Designing a minibinder against a LysR-type helix-turn-helix protein

The target was an HTH LysR-type domain-containing protein from Verrucomicrobiota, and the sequence used may be just one domain of it.

Target sequence: MRPHRRDVLMKPILDSHKLLAFVTLARCGSFTQTANELFLTQSAVSHAIKSLEMELECRLFDRLGRKVCLTPAGKRLLDHARRILDEMQHARASVKTLFIDKSSGPSDQEHPWPKVAVE

The site ran along the target's helical stretch from A73 to F99, with neighbouring patches at L14 to L19 and E55 to C58. The binder had 66 residues, arranged as two helices joined by a loop.

Starting binder: SSREEKIREIARRLEDKLNDFEDNTEDIERNKGAPEAKKKALVKELAETLSEIFEILVELIKEMAQ

Here is the predicted structure of the unmutated complex.
Amino acid sequence: MRPHRRDVLMKPILDSHKLLAFVTLARCGSFTQTANELFLTQSAVSHAIKSLEMELECRLFDRLGRKVCLTPAGKRLLDHARRILDEMQHARASVKTLFIDKSSGPSDQEHPWPKVAVE
Amino acid sequence: SSREEKIREIARRLEDKLNDFEDNTEDIERNKGAPEAKKKALVKELAETLSEIFEILVELIKEMAQ
Repeated sequence: MRPHRRDVLMKPILDSHKLLAFVTLARCGSFTQTANELFLTQSAVSHAIKSLEMELECRLFDRLGRKVCLTPAGKRLLDHARRILDEMQHARASVKTLFIDKSSGPSDQEHPWPKVAVE
Repeated sequence: SSREEKIREIARRLEDKLNDFEDNTEDIERNKGAPEAKKKALVKELAETLSEIFEILVELIKEMAQ
């Protein structure tokens, strides 16, 4: 077994899972739809967003009645998040072709990327 | 302003690191036939660059929100 990892538990600043939840919510405008697309609960999506906002010390979304809208900080994060996630997908594809399917358990789709650094 | 200048500098650092990350990916693609030790070193470098990208992104967003 992997007894310990210098993994995401020791690096809480920003990770790809929170970034993905953010980008998806920004696109959908709906916590319900975001949760459905990510195969998560609404509370898990809300927690990911709140955790991200706490880490960044700013709000990324405003609630205008029932609508979920980006703040100025949210718009800036979205600009960078899209490129970062896109580059991560390309890098993941490259790493997979470098090492023939070395899945040691669950599929790599459960860990957005990259598998070699985080988990 | 001094604050705007700082934000621009942080954004420039982020772009440079994203370019480094893209270069790391290209290096991996060029080295598919390399020894295992070199392949592992390139993947480690990729992970380190990504970690730096996340750190710079946090810095940028916090400065912009202040």

Nothing was measured at the bench: every structure and outcome here was computed. Each mutant was made from the best design so far and compared with it, and every swap was in the binder.

1. Binding was evaluated for L60A, which was predicted to hurt it badly. The leucine, in the second helix, had rested against target H80; with alanine, no reliable complex emerged. A methyl group was probably too short to cover the histidine ring.

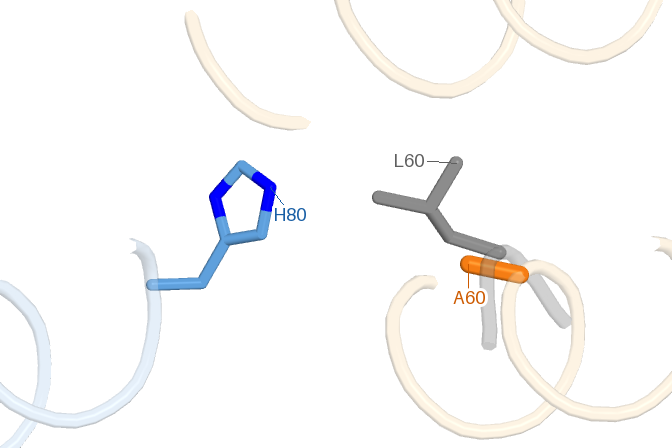
L60A overlaid on the earlier pose near target H80, with the old side chain gray, the new one orange and target residues blue. Dashes in these pictures mark polar contacts in a single prediction; the discussion ignores those that don't recur across predictions.

2. According to the prediction, E22Y made the binder much worse at holding the target. This first-helix glutamate had formed a salt bridge with target R83, despite lying near the like-charged target E87. The mutant had no convincing placement, perhaps because a bulky, neutral ring suited this charged spot poorly.

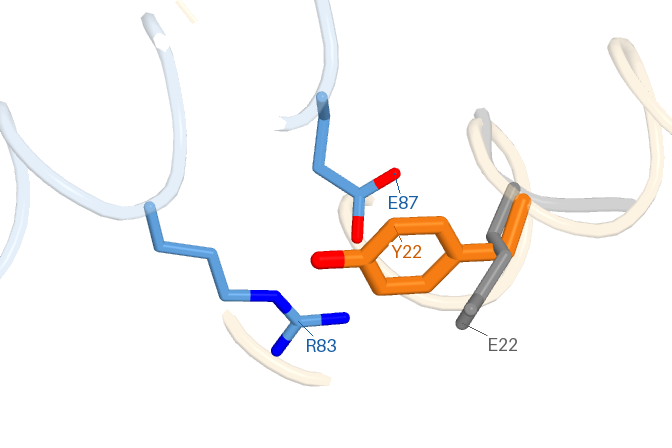
E22Y overlaid on the earlier pose, with target R83 and E87.

3. With N31H, the modelled hold on the target was essentially unchanged. Both side chains at this loop position only grazed target L98, so there was seemingly little to gain or lose. Binder F54 picked up a contact with target I84, but the starting design stayed in place.

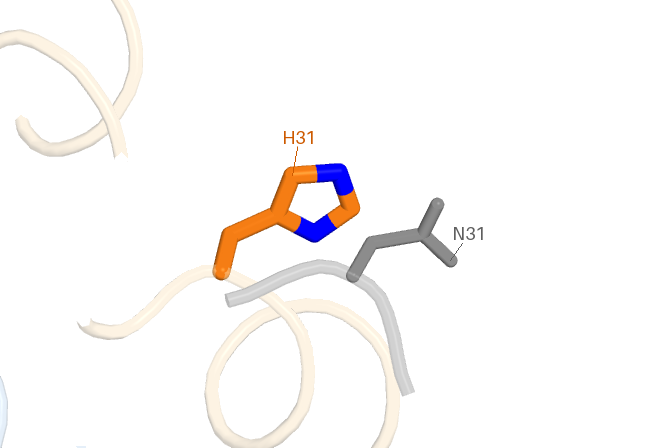
N31H, with no target residue near enough to draw.

4. E22D came out as probably far looser than the best design so far. Aspartate kept the charge that had paired with target R83, yet no dependable pose was found. Charge alone was evidently insufficient; with tyrosine also failing, glutamate's length or its greater comfort in a helix may have mattered.

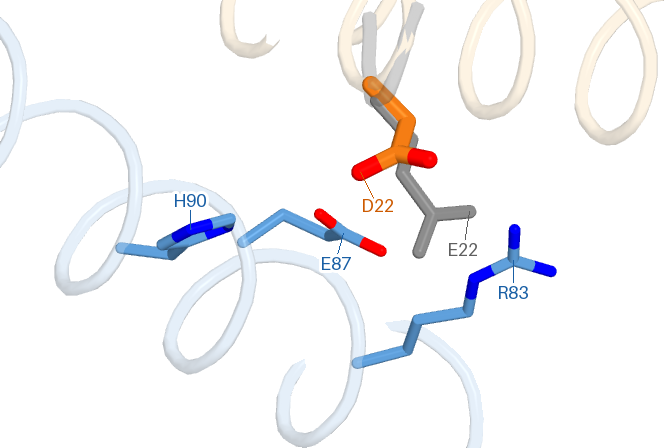
E22D with target R83, E87 and H90.

5. Binding was evaluated for K62R, which was predicted to help it. Near the end of the second helix, lysine had lain against target L56 and E57 and formed a salt bridge with the latter. Arginine kept all this and added a hydrogen bond to the backbone of target E55, plausibly because its guanidinium group can serve several acceptors at once. The F54 contact seen in mutant 3 also reappeared. K62R was carried forward.

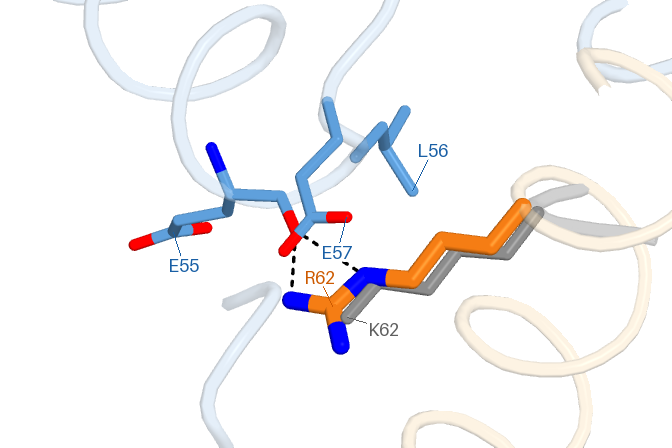
K62R with target E55, L56 and E57.

6. According to the prediction, F21L left the binder much worse at holding the target. The first-helix phenylalanine had spanned target E87, M88 and A91, whereas leucine reached only E87. Binder F54 also lost target I84, while binder K32 settled against target T97. The broad ring probably covered a greasy patch that leucine could not.

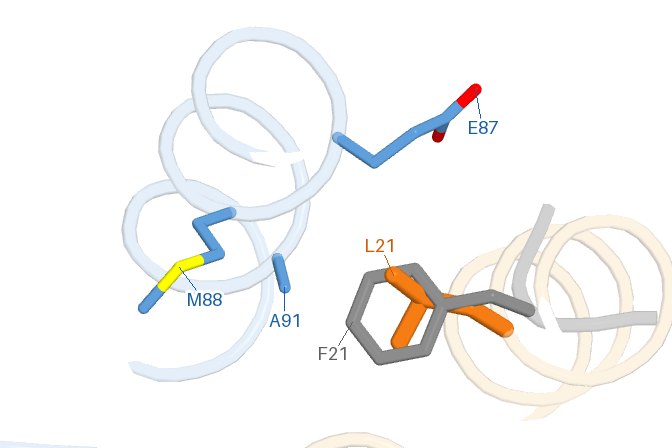
F21L with target E87, M88 and A91.

7. With K32R, K39R and F54D together, the predicted hold loosened sharply, and no trustworthy pose remained. Loop residue K32 had only brushed target T97 and L98. In the second helix, K39 had hydrogen-bonded to the backbone of target L98, and F54 had nestled among target L14, D15, S16 and I84. Putting a carboxylate in that partly greasy spot, beside another aspartate, was a likely culprit, but none of these swaps was tested alone.

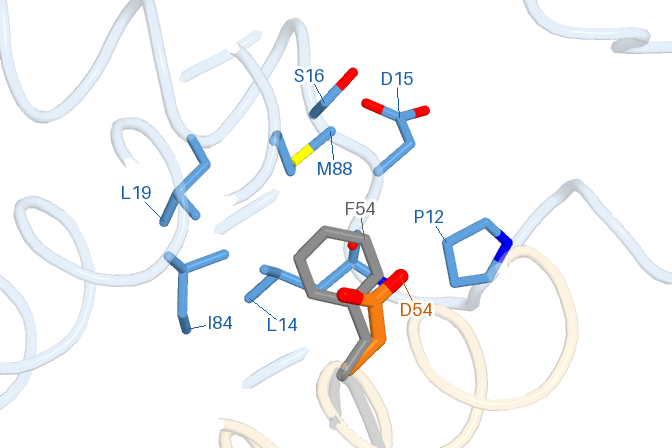
F54D overlaid on the earlier pose, with target residues including L14, D15, S16 and I84.

8. E15D came out as probably indistinguishable from the best design so far. The first-helix glutamate had by now been making only faint contact with target R83, and aspartate formed a salt bridge with it. Exposed ion pairs often gain little, since water already solvates both charges well. The swap was not adopted here.

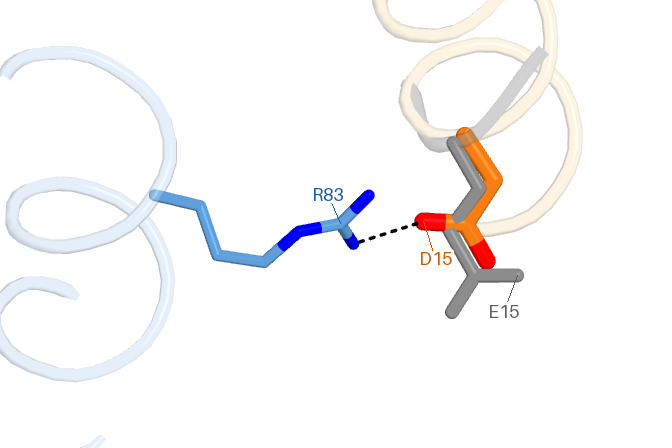
E15D with target R83.

9. Binding was evaluated for L50E, which was predicted to improve it. Old and new side chains both lay against target M88 from the second helix, so the local contact did not explain the gain. Elsewhere, binder T25 and E29 reached target H90 and binder I53 reached target M88, suggesting a small resettling. Binder E22 lost its salt bridge to target R83, so that bridge alone was unlikely to explain mutants 2 and 4. L50E joined K62R in the best design so far.

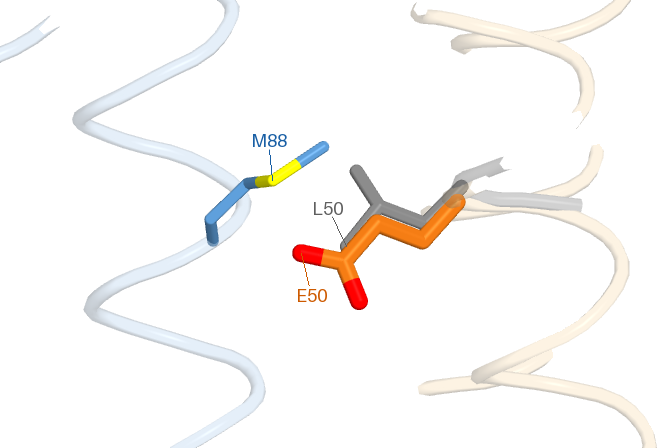
L50E with target M88.

10. According to the prediction, K32W made the binder worse at holding the target. The loop lysine had skimmed target T97 and L98, and tryptophan skimmed only L98. Such light contacts explained little, though a large ring with nowhere to bury itself may have been a liability.

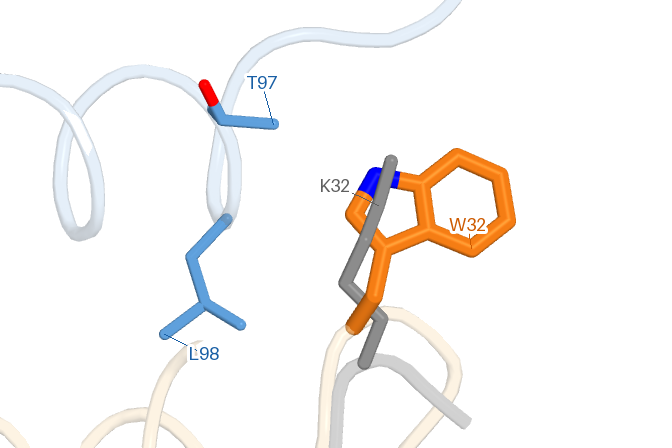
K32W with target T97 and L98.

11. With V58W, the modelled hold loosened. In the second helix, valine had fitted against target L14, E55 and L56. Tryptophan touched target I13 and L56 and hydrogen-bonded to the backbone of target E55, while binder R62 lost its own bond to that backbone. The large ring seemed to displace useful contacts, and the return of the salt bridge between binder E22 and target R83 did not compensate.

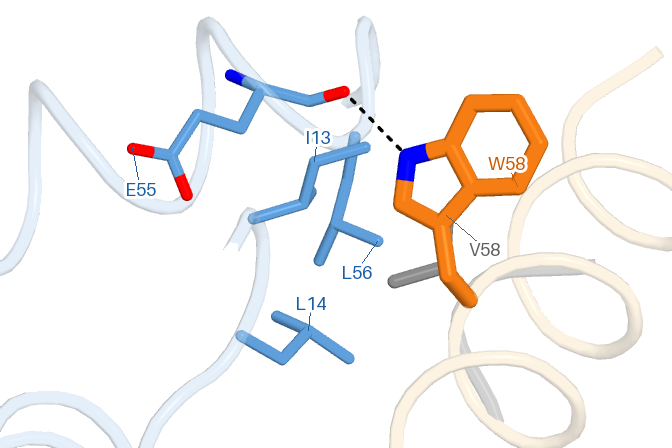
V58W with target I13, L14, E55 and L56.

12. L46M came out as probably looser than the best design so far. Both side chains sat against target A91 from the second helix, but in the mutant binder T25 no longer did. Flexible methionine may have supported the packing around this small residue less well than branched leucine.

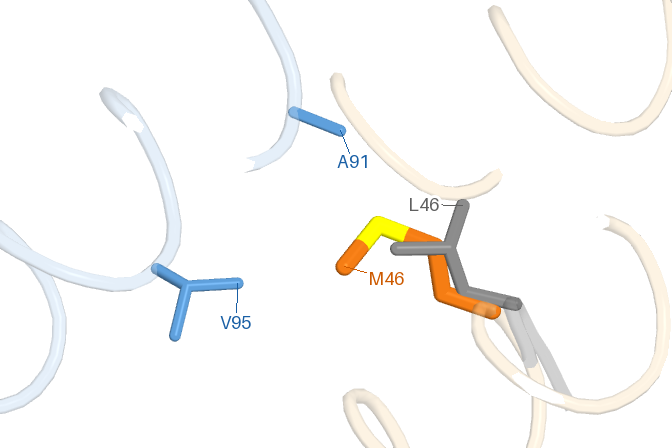
L46M with target A91 and V95.

13. Binding was evaluated for N19G, E29K and F54Y together, which were predicted to hurt it badly. In the first helix, glycine gave up asparagine's hydrogen bond to target R83, and lysine kept glutamate's bond to target H90 but not the one to S94. Tyrosine left phenylalanine's seat among target L14, D15, S16, I84 and M88 and hydrogen-bonded to target E55 instead. Binder L18 and I53 lost contacts too. Any of the swaps could have contributed.

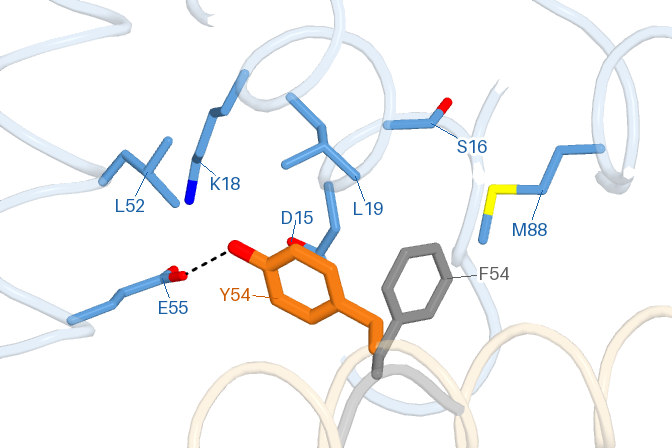
F54Y with target residues including D15, S16, E55 and M88.

14. According to the prediction, combining L18Y, T25I and R62E made the binder far worse at holding the target, with no credible pose. In the first helix, L18 had lain on target R83, I84 and E87, and T25 on target H90 and A91. Larger side chains might have crowded those spots, and R62E put a negative charge where arginine had paired with target E57. These possibilities could not be separated.

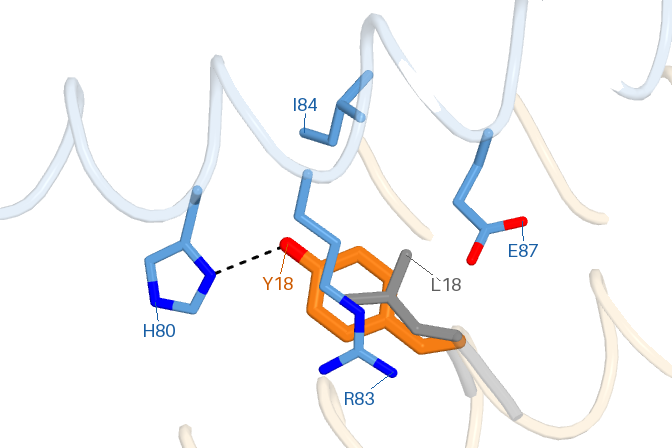
L18Y with target H80, R83, I84 and E87.

15. With K39E, the predicted hold loosened greatly. Glutamate still touched target L98 but lost lysine's hydrogen bond to its backbone, and binder I53 slipped off target M88. Lysine can donate to a backbone carbonyl and a carboxylate cannot; the negative end of the target helix's dipole may also have favoured a positive charge here.

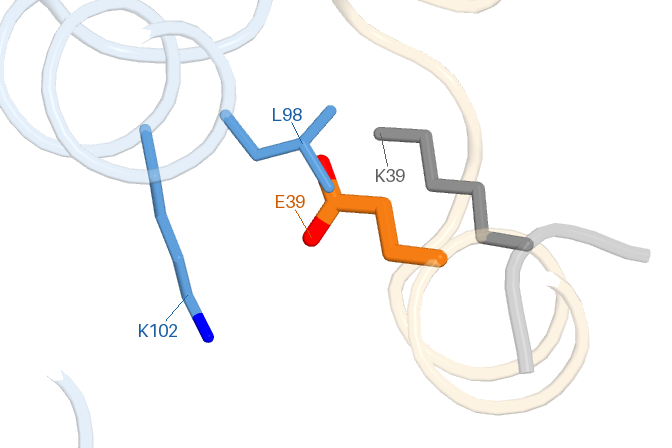
K39E with target L98 and K102.

16. The combination of E15D, L18I and I61F came out as probably tighter than the best design so far. Aspartate again bridged to target R83, and isoleucine at 18 kept target R83 and I84 but released E87. In the second helix, phenylalanine at 61 retained target L56, R76 and L77 and added H80. Binder F54 gained target L19, while binder I53, L57 and A65 each shed some contact. Fuller packing by the ring was a plausible benefit, and E15D had been neutral on an earlier design, but no single swap could be credited. All three were carried forward.

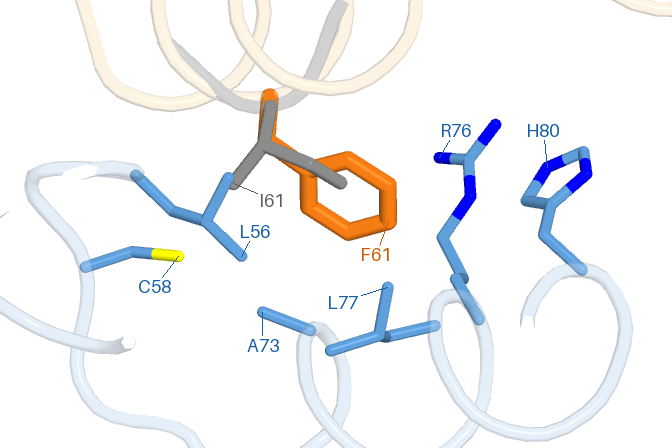
I61F, with the old binder overlaid on the new pose, among target residues including L56, R76, L77 and H80.

17. Binding was evaluated for F21R, which was predicted to hurt it severely. The ring had covered target E87, M88 and A91, and with arginine no reliable complex formed, although pairing with E87 might have seemed possible. Together with F21L, this suggested a need for a broad, nonpolar face.

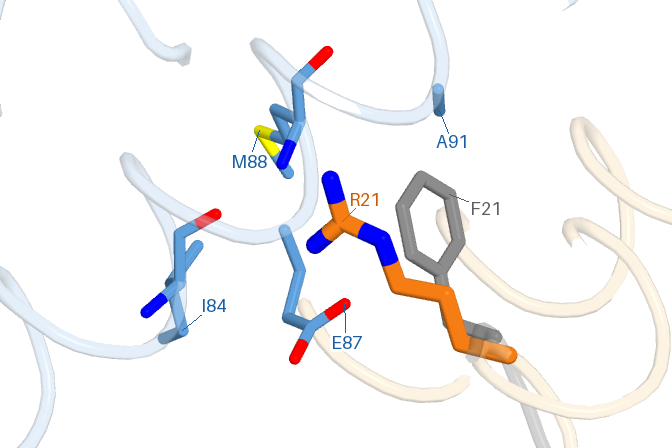
F21R overlaid on the earlier pose, with target I84, E87, M88 and A91.

The best design overall was mutant 16, carrying E15D, L18I, L50E, I61F and K62R. It was predicted to bind far better than the start, with a confidently modelled interface.

Final binder: SSREEKIREIARRLDDKINDFEDNTEDIERNKGAPEAKKKALVKELAETESEIFEILVELFREMAQ

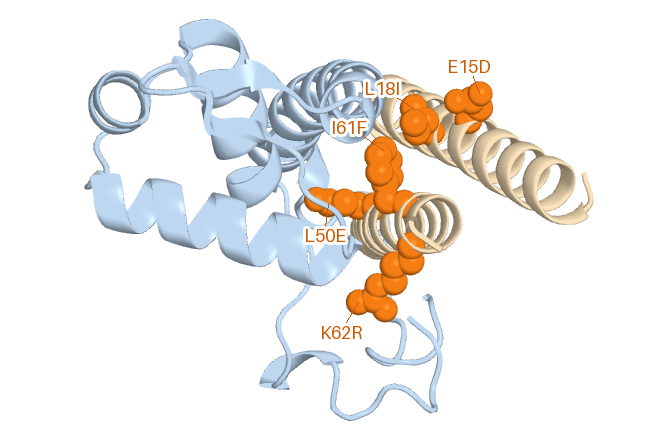
The final complex, with the target pale blue, the binder pale orange and side chains changed from the start as orange spheres.

For this target, the predictions favoured a nonpolar core along the long helix: an aromatic ring at binder position 21 over target M88 and A91, leucine at 46 on target A91, and leucine at 60 on target H80. Phenylalanines at 54 and 61 made broad contacts, near target L14 and L77 respectively, although both were only changed alongside other swaps. At the edges, they favoured positive hydrogen-bond donors, namely lysine at 39 for the backbone of target L98 and arginine at 62 for target E55 and E57. Glutamate was preferred at binder positions 22 and 50, for reasons the contacts left unclear. They argued against shrinking 21 or 60, charging 21, reversing the charge at 39, methionine at 46, and tryptophan at 32 or 58.